# Reading a nanobody interface on a Streptomyces acetyltransferase

The surface this nanobody covers combines several helices, neighbouring strands and a loop rich in acidic residues. It belongs to a GNAT family N-acetyltransferase from Streptomyces. All structures and effects on binding described here are computed, and none has been measured experimentally.

Target sequence: MSNVSIVRADGADTEEVTSVLATGFHDDPVSCWIFPDEADRARLHPDFFRPFVELALAEGSVWTTADRAAVALWLPVDVTAHDEGPDLRTLYEPILGAYHADRIGAFDVRSTANHPTHTDHQYLPFVAVLPDRVGEGLGTALLTDRLDELDRQGVPSFLEASNERSAKLYARLGYAHLDVTTDLPGGPSLYPMWRDPAR

Starting nanobody: QVQLQESGGGLVQPGGSLRLSCAASGRTSSFYFASWFRQAPGKEREFVAVAFRYEAKTFYADSVQGRFTVSRDDAKNTVYLQMNSLKPEDTAVYYCAIFAFSGRGFFRWYWGQGTQVTVSS

Backbone model:
């Protein structure tokens, strides 16, 4: 844990960090629901994550271990922004086809409905560790580094846990469940969780 | 806030070419997903092309594949749409768009005002 270097990714890292996300989420319940066919998931997963990586590089931050074994994407939320509704379906239809875009759109609408609007915060849409590096504490190190900084800034954060194991990790890091779940039709539930900065 | 302004539309004969431009001003940090959409009279707005900034990836609607090329000049915050072998079915208002995180937790397109392209003999 103490020998893991955490670095901020830039545009030169785009392909590598996209690959870490695609690989690390391969068996994630939400990914399996969006891409139920394993071969389609393996082929299309990089194209699913690439827009988020590009957006985070441009408008937020992307953090990784120096050996590129774990990645986290962060996006700033400004609650004073005008609310015009979600639109991920229209991004993904030309990239992934209508079937997958429809599922992404259904997720988008439901996730958006449960996204907190009471104060500015940091949103963590994705954090992943390469499968052969799971259990080495890389995800914890990556998140702790960023959460320590958010604590210094007095900034809360929000995420949606896609399974119970990750929800328990986030709880140990100071995230609390909200009183809602995001339920995908014929699919898994996600658990919105909120973290106030430490004093 | 980003503002998008399209130009380069006009009247052209079938088989002709046009080059559309979209200039961004204001908060241009979001100009990484520069895209083109179009809307014909009585139809819904439809996707045409998108260019990613950090990876040399482009995607096109099937109806324009091989005929249209999207490109970017990041120094000028400008995206282009080269339209070749134009057909009457390409007649539409063409919109430049950027895809961004809204700040309220949404991901959505933000639109320019559009430029008319008319393909007619």
């Amino acid at each position: 844990m103490s020998n893991v270097s955490i670095v901020r990714a830039d545009g030169a890292d785009t392909e590598e960090v996209t690959s870490v996300l695609a690989t690390g989420f391969h068996d994630d319940p939400v990914s399996c629901w969006i891409f139920p066919d394993e071969a389609d998931r393996a082929r299309l997963h990089p194209d699913f994550f690439r827009p988020f990586v590009e957006l985070a590089l441009a408008e937020g931050s992307v953090w990784t271990t120096a050996d590129r074994a774990a990645v986290a994407l962060w996006l700033p939320v400004d609650v004073t922004a005008h609310d015009e509704g979600p639109d991920l379906r229209t991004l993904y239809e030309p990239i992934l086809g209508a079937y997958h875009a429809d599922r992404i759109g259904a997720f988008d609408v439901r996730s958006t409905a449960n996204h907190p609007t009471h104060t500015d915060h940091q949103y963590l849409p994705f954090v992943a560790v390469l499968p052969d590096r799971v259990g080495e504490g890389l995800g914890t190190a990556l998140l702790t580094d960023r959460l320590d900084e958010l604590d210094r800034q007095g900034v809360p954060s929000f995420l949606e846990a896609s399974n119970e194991r990750s929800a328990k990790l986030y709880a140990r890091l100071g995230y609390a469940h909200l009183d809602v779940t995001t339920d995908l039709p014929g699919g898994p539930s996600l658990y919105p969780m909120w973290r106030d900065p430490a004093r | 806030q980003v503002q998008l302004q399209e130009s380069g539309g006009g009247l052209v004969q079938p088989g002709g070419s046009l080059r559309l431009s979209c200039a961004a001003s204001g908060r241009t940090s979001s100009f990484y997903f520069a895209s083109w959409f179009r809307q014909a009279p009585g139809k819904e707005r439809e996707f045409v092309a998108v260019a990613f900034r950090y990876e040399a990836k482009t995607f096109y609607a099937d109806s324009v594949q091989g005929r249209f090329t999207v490109s970017r000049d990041d120094a000028k915050n400008t995206v282009y749409l080269q339209m070749n072998s134009l057909k009457p079915e390409d007649t539409a208002v063409y919109y430049c768009a950027i895809f961004a995180f809204s700040g309220r937790g949404f991901f959505r397109w933000y639109w320019g005002q559009g430029t008319q392209v008319t393909v007619s003999s």

Numbering runs sequentially along each chain and follows no antibody scheme. Each candidate changes the nanobody and is compared with the reference, the best design so far.

## Candidate 1: E55S

Problem: What does trading glutamate for serine in CDR2 do?

Solution: The modelled interface improves. The binder's Glu55 forms a salt bridge with target Arg50, packs against target Thr14 and Glu15, and hydrogen-bonds to the latter's backbone. Serine gives these up and hydrogen-bonds to target Glu54. A small neutral group may suit this spot because acidic residues flank it. E55S joins the reference.

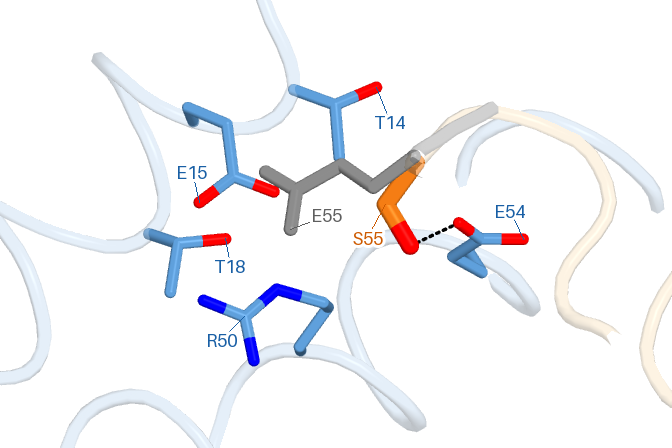
E55S near target Thr14, Glu15, Arg50 and Glu54, with the old side chain gray, the new one orange and target residues blue. Dashes in these pictures mark polar contacts in a single prediction; the description keeps to bonds found in a majority of the models.

## Candidate 2: F52I

Problem: How does isoleucine compare with phenylalanine at this CDR2 position?

Solution: It falls far behind in the prediction and is dropped. The binder's Phe52 lies against target Arg50, Pro51, Glu54 and Ile95. With isoleucine, the binder cannot be placed reliably, so its new contacts are unknown. The broad ring may be needed to span these helices.

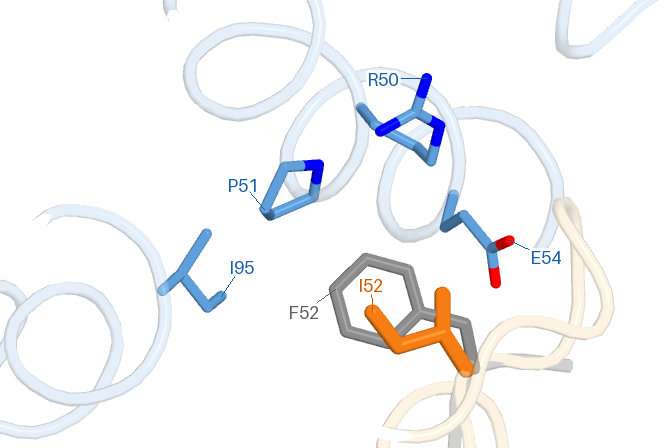
F52I laid onto the earlier design's pose, beside target Arg50, Pro51, Glu54 and Ile95.

## Candidate 3: Y54G

Problem: What follows from removing this CDR2 side chain?

Solution: The change is predicted to impair binding severely and is not kept. The binder's Tyr54 packs against target Gly11, Thr14, Glu54 and Leu57, and its backbone hydrogen-bonds to Glu54. Glycine only grazes that glutamate. Lost packing and a floppier loop probably both contribute.

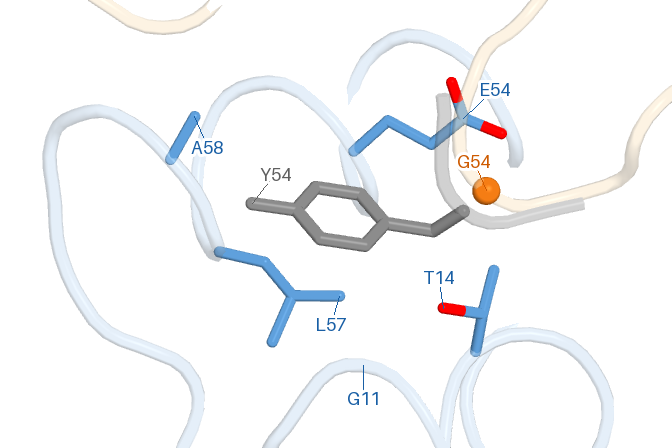
Y54G with target Gly11, Thr14, Glu54, Leu57 and Ala58.

## Candidate 4: F99K, F106N and W109N

Problem: How does CDR3 fare with polar residues in place of three aromatics?

Solution: The modelled interface deteriorates sharply, and the reference stands. Of target Asp87, Leu88 and Leu91, binder position 99 retains only Leu91. Position 106 loses target Asp83 and Thr112, while position 109 trades target Thr90 and Leu91 for Gly85. Polar groups probably cover the leucines poorly, though the blame cannot be divided among the changes.

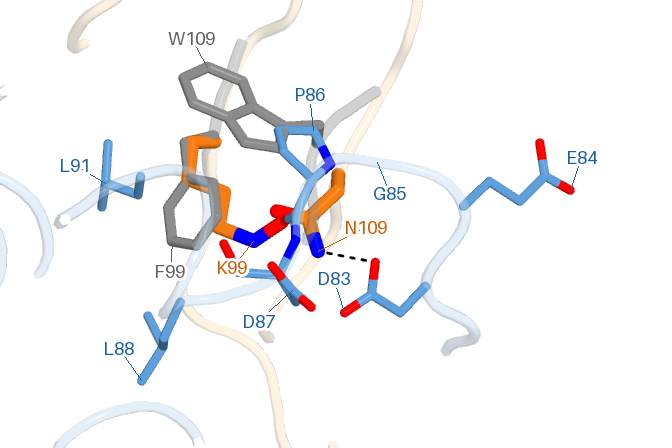
F99K and W109N along target Asp83 to Leu88, with Leu91.

## Candidate 5: S102G

Problem: What happens when this CDR3 serine becomes glycine?

Solution: Predicted binding is essentially unchanged, so serine stays. The binder's Ser102 packs against and hydrogen-bonds to target Asp83, whereas glycine merely brushes target Ala81. A new backbone hydrogen bond between binder Arg104 and target Asp78 may offset the loss.

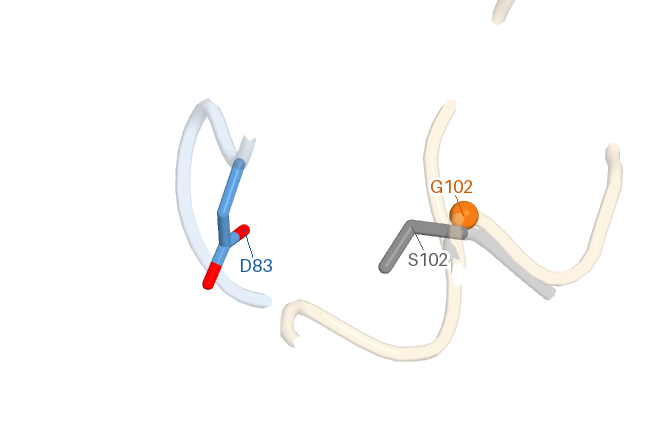
S102G beside target Asp83.

## Candidate 6: S29L, F52L and R104L

Problem: What is the effect of placing a leucine in each CDR?

Solution: The candidate underperforms in silico and is set aside. Binder position 29 loses its faint touch on target Ala58. Binder Leu52 keeps target Arg50 but loses Pro51, Glu54 and Ile95, and binder position 104 shifts from target Val79 and Ala81 to Thr117. Losing the ring at 52 is a plausible cause, given F52I, but is not isolated here.

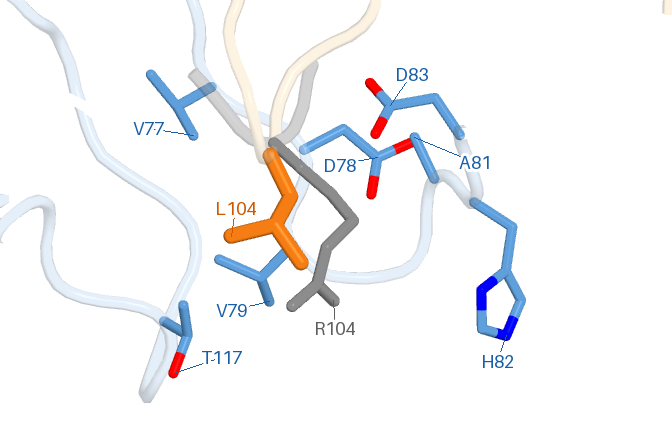
R104L among target Val77, Asp78, Val79, Ala81, Asp83 and Thr117.

## Candidate 7: W109F

Problem: How does a smaller aromatic ring fare at this CDR3 position?

Solution: It is predicted to boost binding. The binder's Trp109 hydrogen-bonds to target Thr90 and rests on Leu91. Phenylalanine cannot make that bond but packs against both residues, and binder Phe106 gains contact with target Pro86. A snug nonpolar fit seems to matter more here than the hydrogen bond. The reference now carries E55S and W109F.

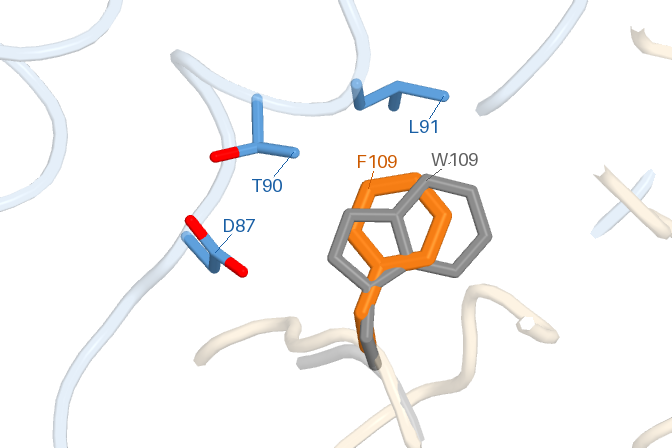
W109F against target Asp87, Thr90 and Leu91.

## Candidate 8: Y54I

Problem: What does a branched aliphatic residue do in place of the CDR2 tyrosine?

Solution: It comes out behind in the prediction, so tyrosine stays. Isoleucine still reaches target Gly11, Thr14, Glu54 and Leu57, but the backbone hydrogen bond to Glu54 disappears. Binder Tyr32 also loses target Glu54, Leu55 and Glu59. Touching the same neighbours is apparently not enough, and the ring may help seat the surrounding loops.

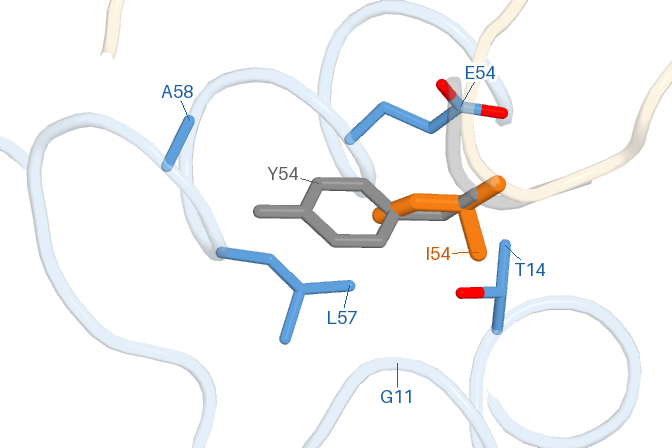
Y54I with target Gly11, Thr14, Glu54, Leu57 and Ala58.

## Candidate 9: Y54K

Problem: What about a positive charge at the same position?

Solution: Lysine is predicted to diminish binding greatly and is discarded. It preserves the backbone hydrogen bond to target Glu54 and packing on Thr14 and Glu54, but loses Gly11 and Leu57. It forms no salt bridge despite the nearby acids. Together with glycine and isoleucine, this suggests that the site rewards broad packing and the backbone bond in combination.

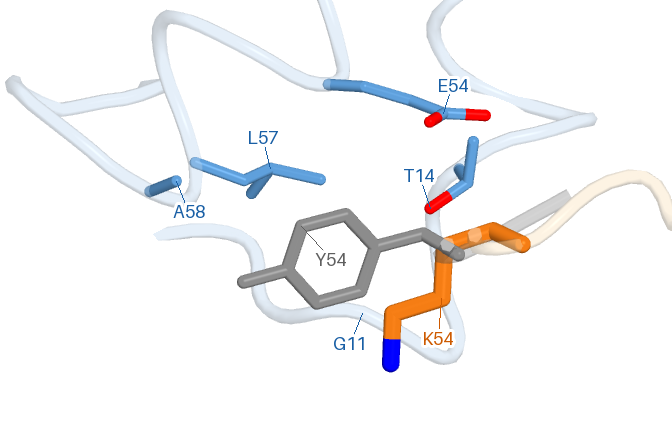
Y54K with target Gly11, Thr14, Glu54, Leu57 and Ala58.

## Candidate 10: F59I, S102G and G105A

Problem: How do one CDR2 change and two small CDR3 changes combine?

Solution: They underperform badly in silico, and none is kept. Binder position 59 still packs on target Ile95, position 102 loosens its hold on target Asp83, and Ala105 gains packing and a backbone hydrogen bond there. Elsewhere, binder Arg27 and Ser30 lose their polar links to target Glu59. S102G alone is neutral in an earlier reference, and these contacts do not single out a cause.

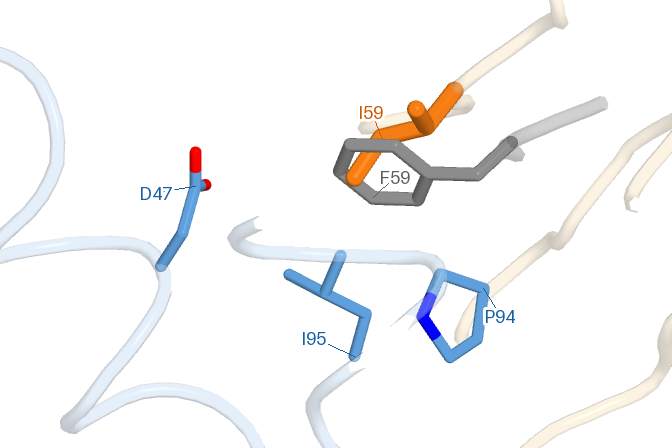
F59I near target Asp47, Pro94 and Ile95.

## Candidate 11: Y54W, S55E and F59Y

Problem: What do two larger aromatics and a restored glutamate do to CDR2?

Solution: The modelled interface deteriorates greatly, leaving the reference as it is. Binder Trp54 lacks tyrosine's contact with target Leu57 and its backbone bond to Glu54. Binder Glu55 regains the salt bridge to target Arg50 but sits close to the like charge of Glu15. Binder Tyr59 adds a hydrogen bond to target Asp47. Repulsion and lost contacts may outweigh these new bonds, though individual effects are unresolved.

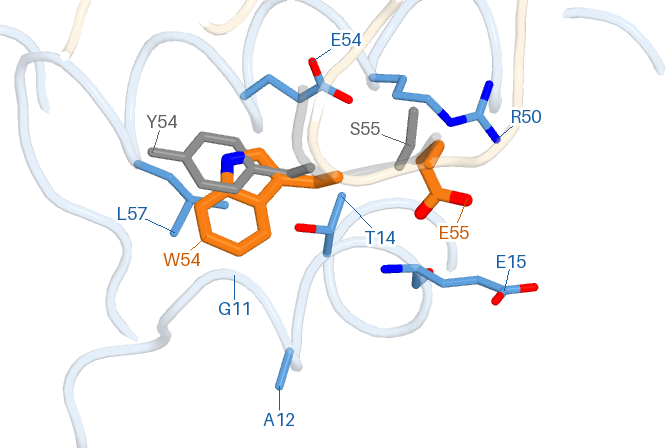
Y54W and S55E near target Gly11, Thr14, Glu15, Arg50, Glu54 and Leu57.

## Candidate 12: A100R

Problem: What does replacing a CDR3 alanine with arginine do?

Solution: The candidate draws level in the prediction and is not adopted. The binder's Ala100 hardly meets target Glu59, while arginine forms a salt bridge with it. Meanwhile, binder Phe106 loses target Gly85 and Pro86, amid other CDR3 shifts. These may cancel the gain, or a bridge exposed to water may simply be worth little.

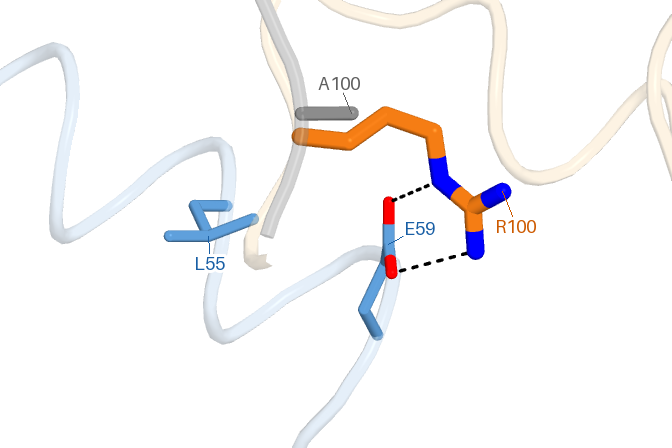
A100R beside target Leu55 and Glu59.

## Candidate 13: F99L

Problem: How does leucine compare with this CDR3 phenylalanine?

Solution: Leucine is predicted to impair binding and is left out. The binder's Phe99 covers target Leu88 and Leu91, but leucine reaches only Leu91, as lysine does in candidate 4. Binder Phe107 also loses target Leu75. The ring's reach appears to matter beyond its nonpolar character.

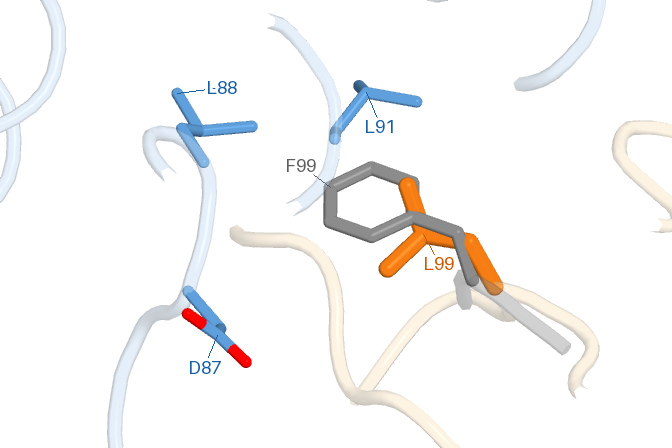
F99L with target Asp87, Leu88 and Leu91.

## Candidate 14: F101I

Problem: What happens when another CDR3 phenylalanine becomes isoleucine?

Solution: The candidate comes out behind in the prediction, so phenylalanine remains. Both side chains at binder position 101 meet target Leu55, Leu75 and Pro76, but isoleucine misses Val77. Binder Arg104 also loses hydrogen bonds to the backbone of target Val79 and Ala81. The larger ring probably holds CDR3 more firmly against the strand.

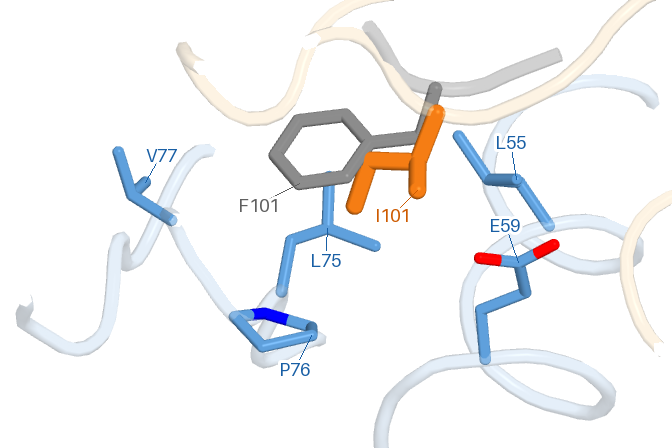
F101I with target Leu55, Glu59, Leu75, Pro76 and Val77.

## Candidate 15: Y32I, F33I and R104P

Problem: How do two isoleucines in CDR1 and a proline in CDR3 fare together?

Solution: They outperform the reference in silico by a wide margin. Binder Ile32 keeps tyrosine's contacts with target Glu54, Leu55, Ala58 and Glu59. Binder Ile33 retains target Pro51 and trades Leu91 and Ile95 for Leu55. Binder Pro104 gives up arginine's hydrogen bonds to the backbone of target Val79 and Ala81, and nestles against Val77, Val79, His115 and Thr117. Proline may stiffen the loop while filling this patch, but no change can be credited separately. All three are kept.

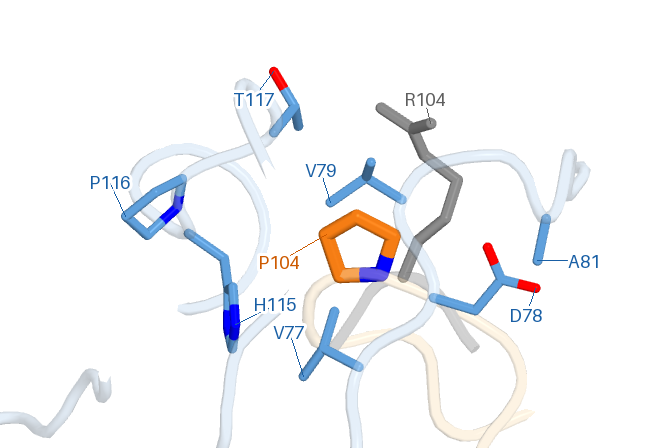
R104P among target Val77, Val79, Ala81, His115, Pro116 and Thr117.

## The resulting design

The best design overall carries Y32I, F33I, E55S, R104P and W109F. It comes out far ahead of the start in the prediction, with a confidently modelled interface.

Final nanobody: QVQLQESGGGLVQPGGSLRLSCAASGRTSSFIIASWFRQAPGKEREFVAVAFRYSAKTFYADSVQGRFTVSRDDAKNTVYLQMNSLKPEDTAVYYCAIFAFSGPGFFRFYWGQGTQVTVSS

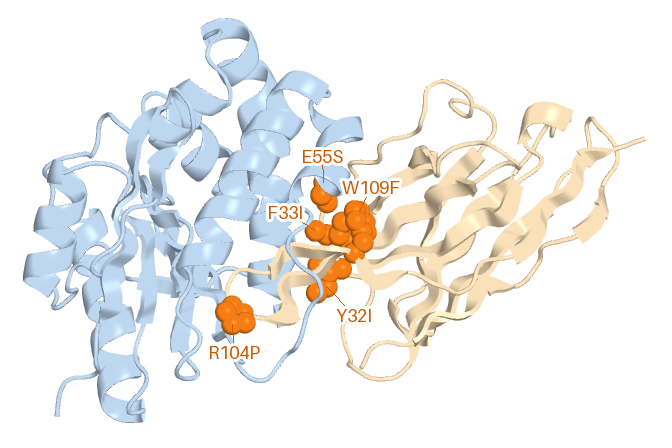
The whole final complex, with the target pale blue, the binder pale orange and side chains that differ from the start as orange spheres.

## What this target wants from a binder

On the helical face, the predictions favor aromatic rings in CDR2: binder Phe52 over target Pro51 and Glu54, and binder Tyr54 across target Gly11, Thr14 and Leu57, with its backbone bonded to Glu54. At binder position 55, between target acids, they prefer small neutral serine to glutamate.

In CDR3 they favor phenylalanine at 99 and 109, covering target Leu88, Thr90 and Leu91, and at 101, against target Leu75 and Val77. Binder Phe107 also packs into this nonpolar region, although it is never varied. Isoleucines at binder positions 32 and 33 and proline at 104 are favored as a set.

The predictions argue against replacing the rings at binder positions 52, 54, 99 and 101 with non-aromatic residues, and against making the CDR3 aromatics polar as a group. They give little reason to chase an extra salt bridge or hydrogen bond at the expense of close packing.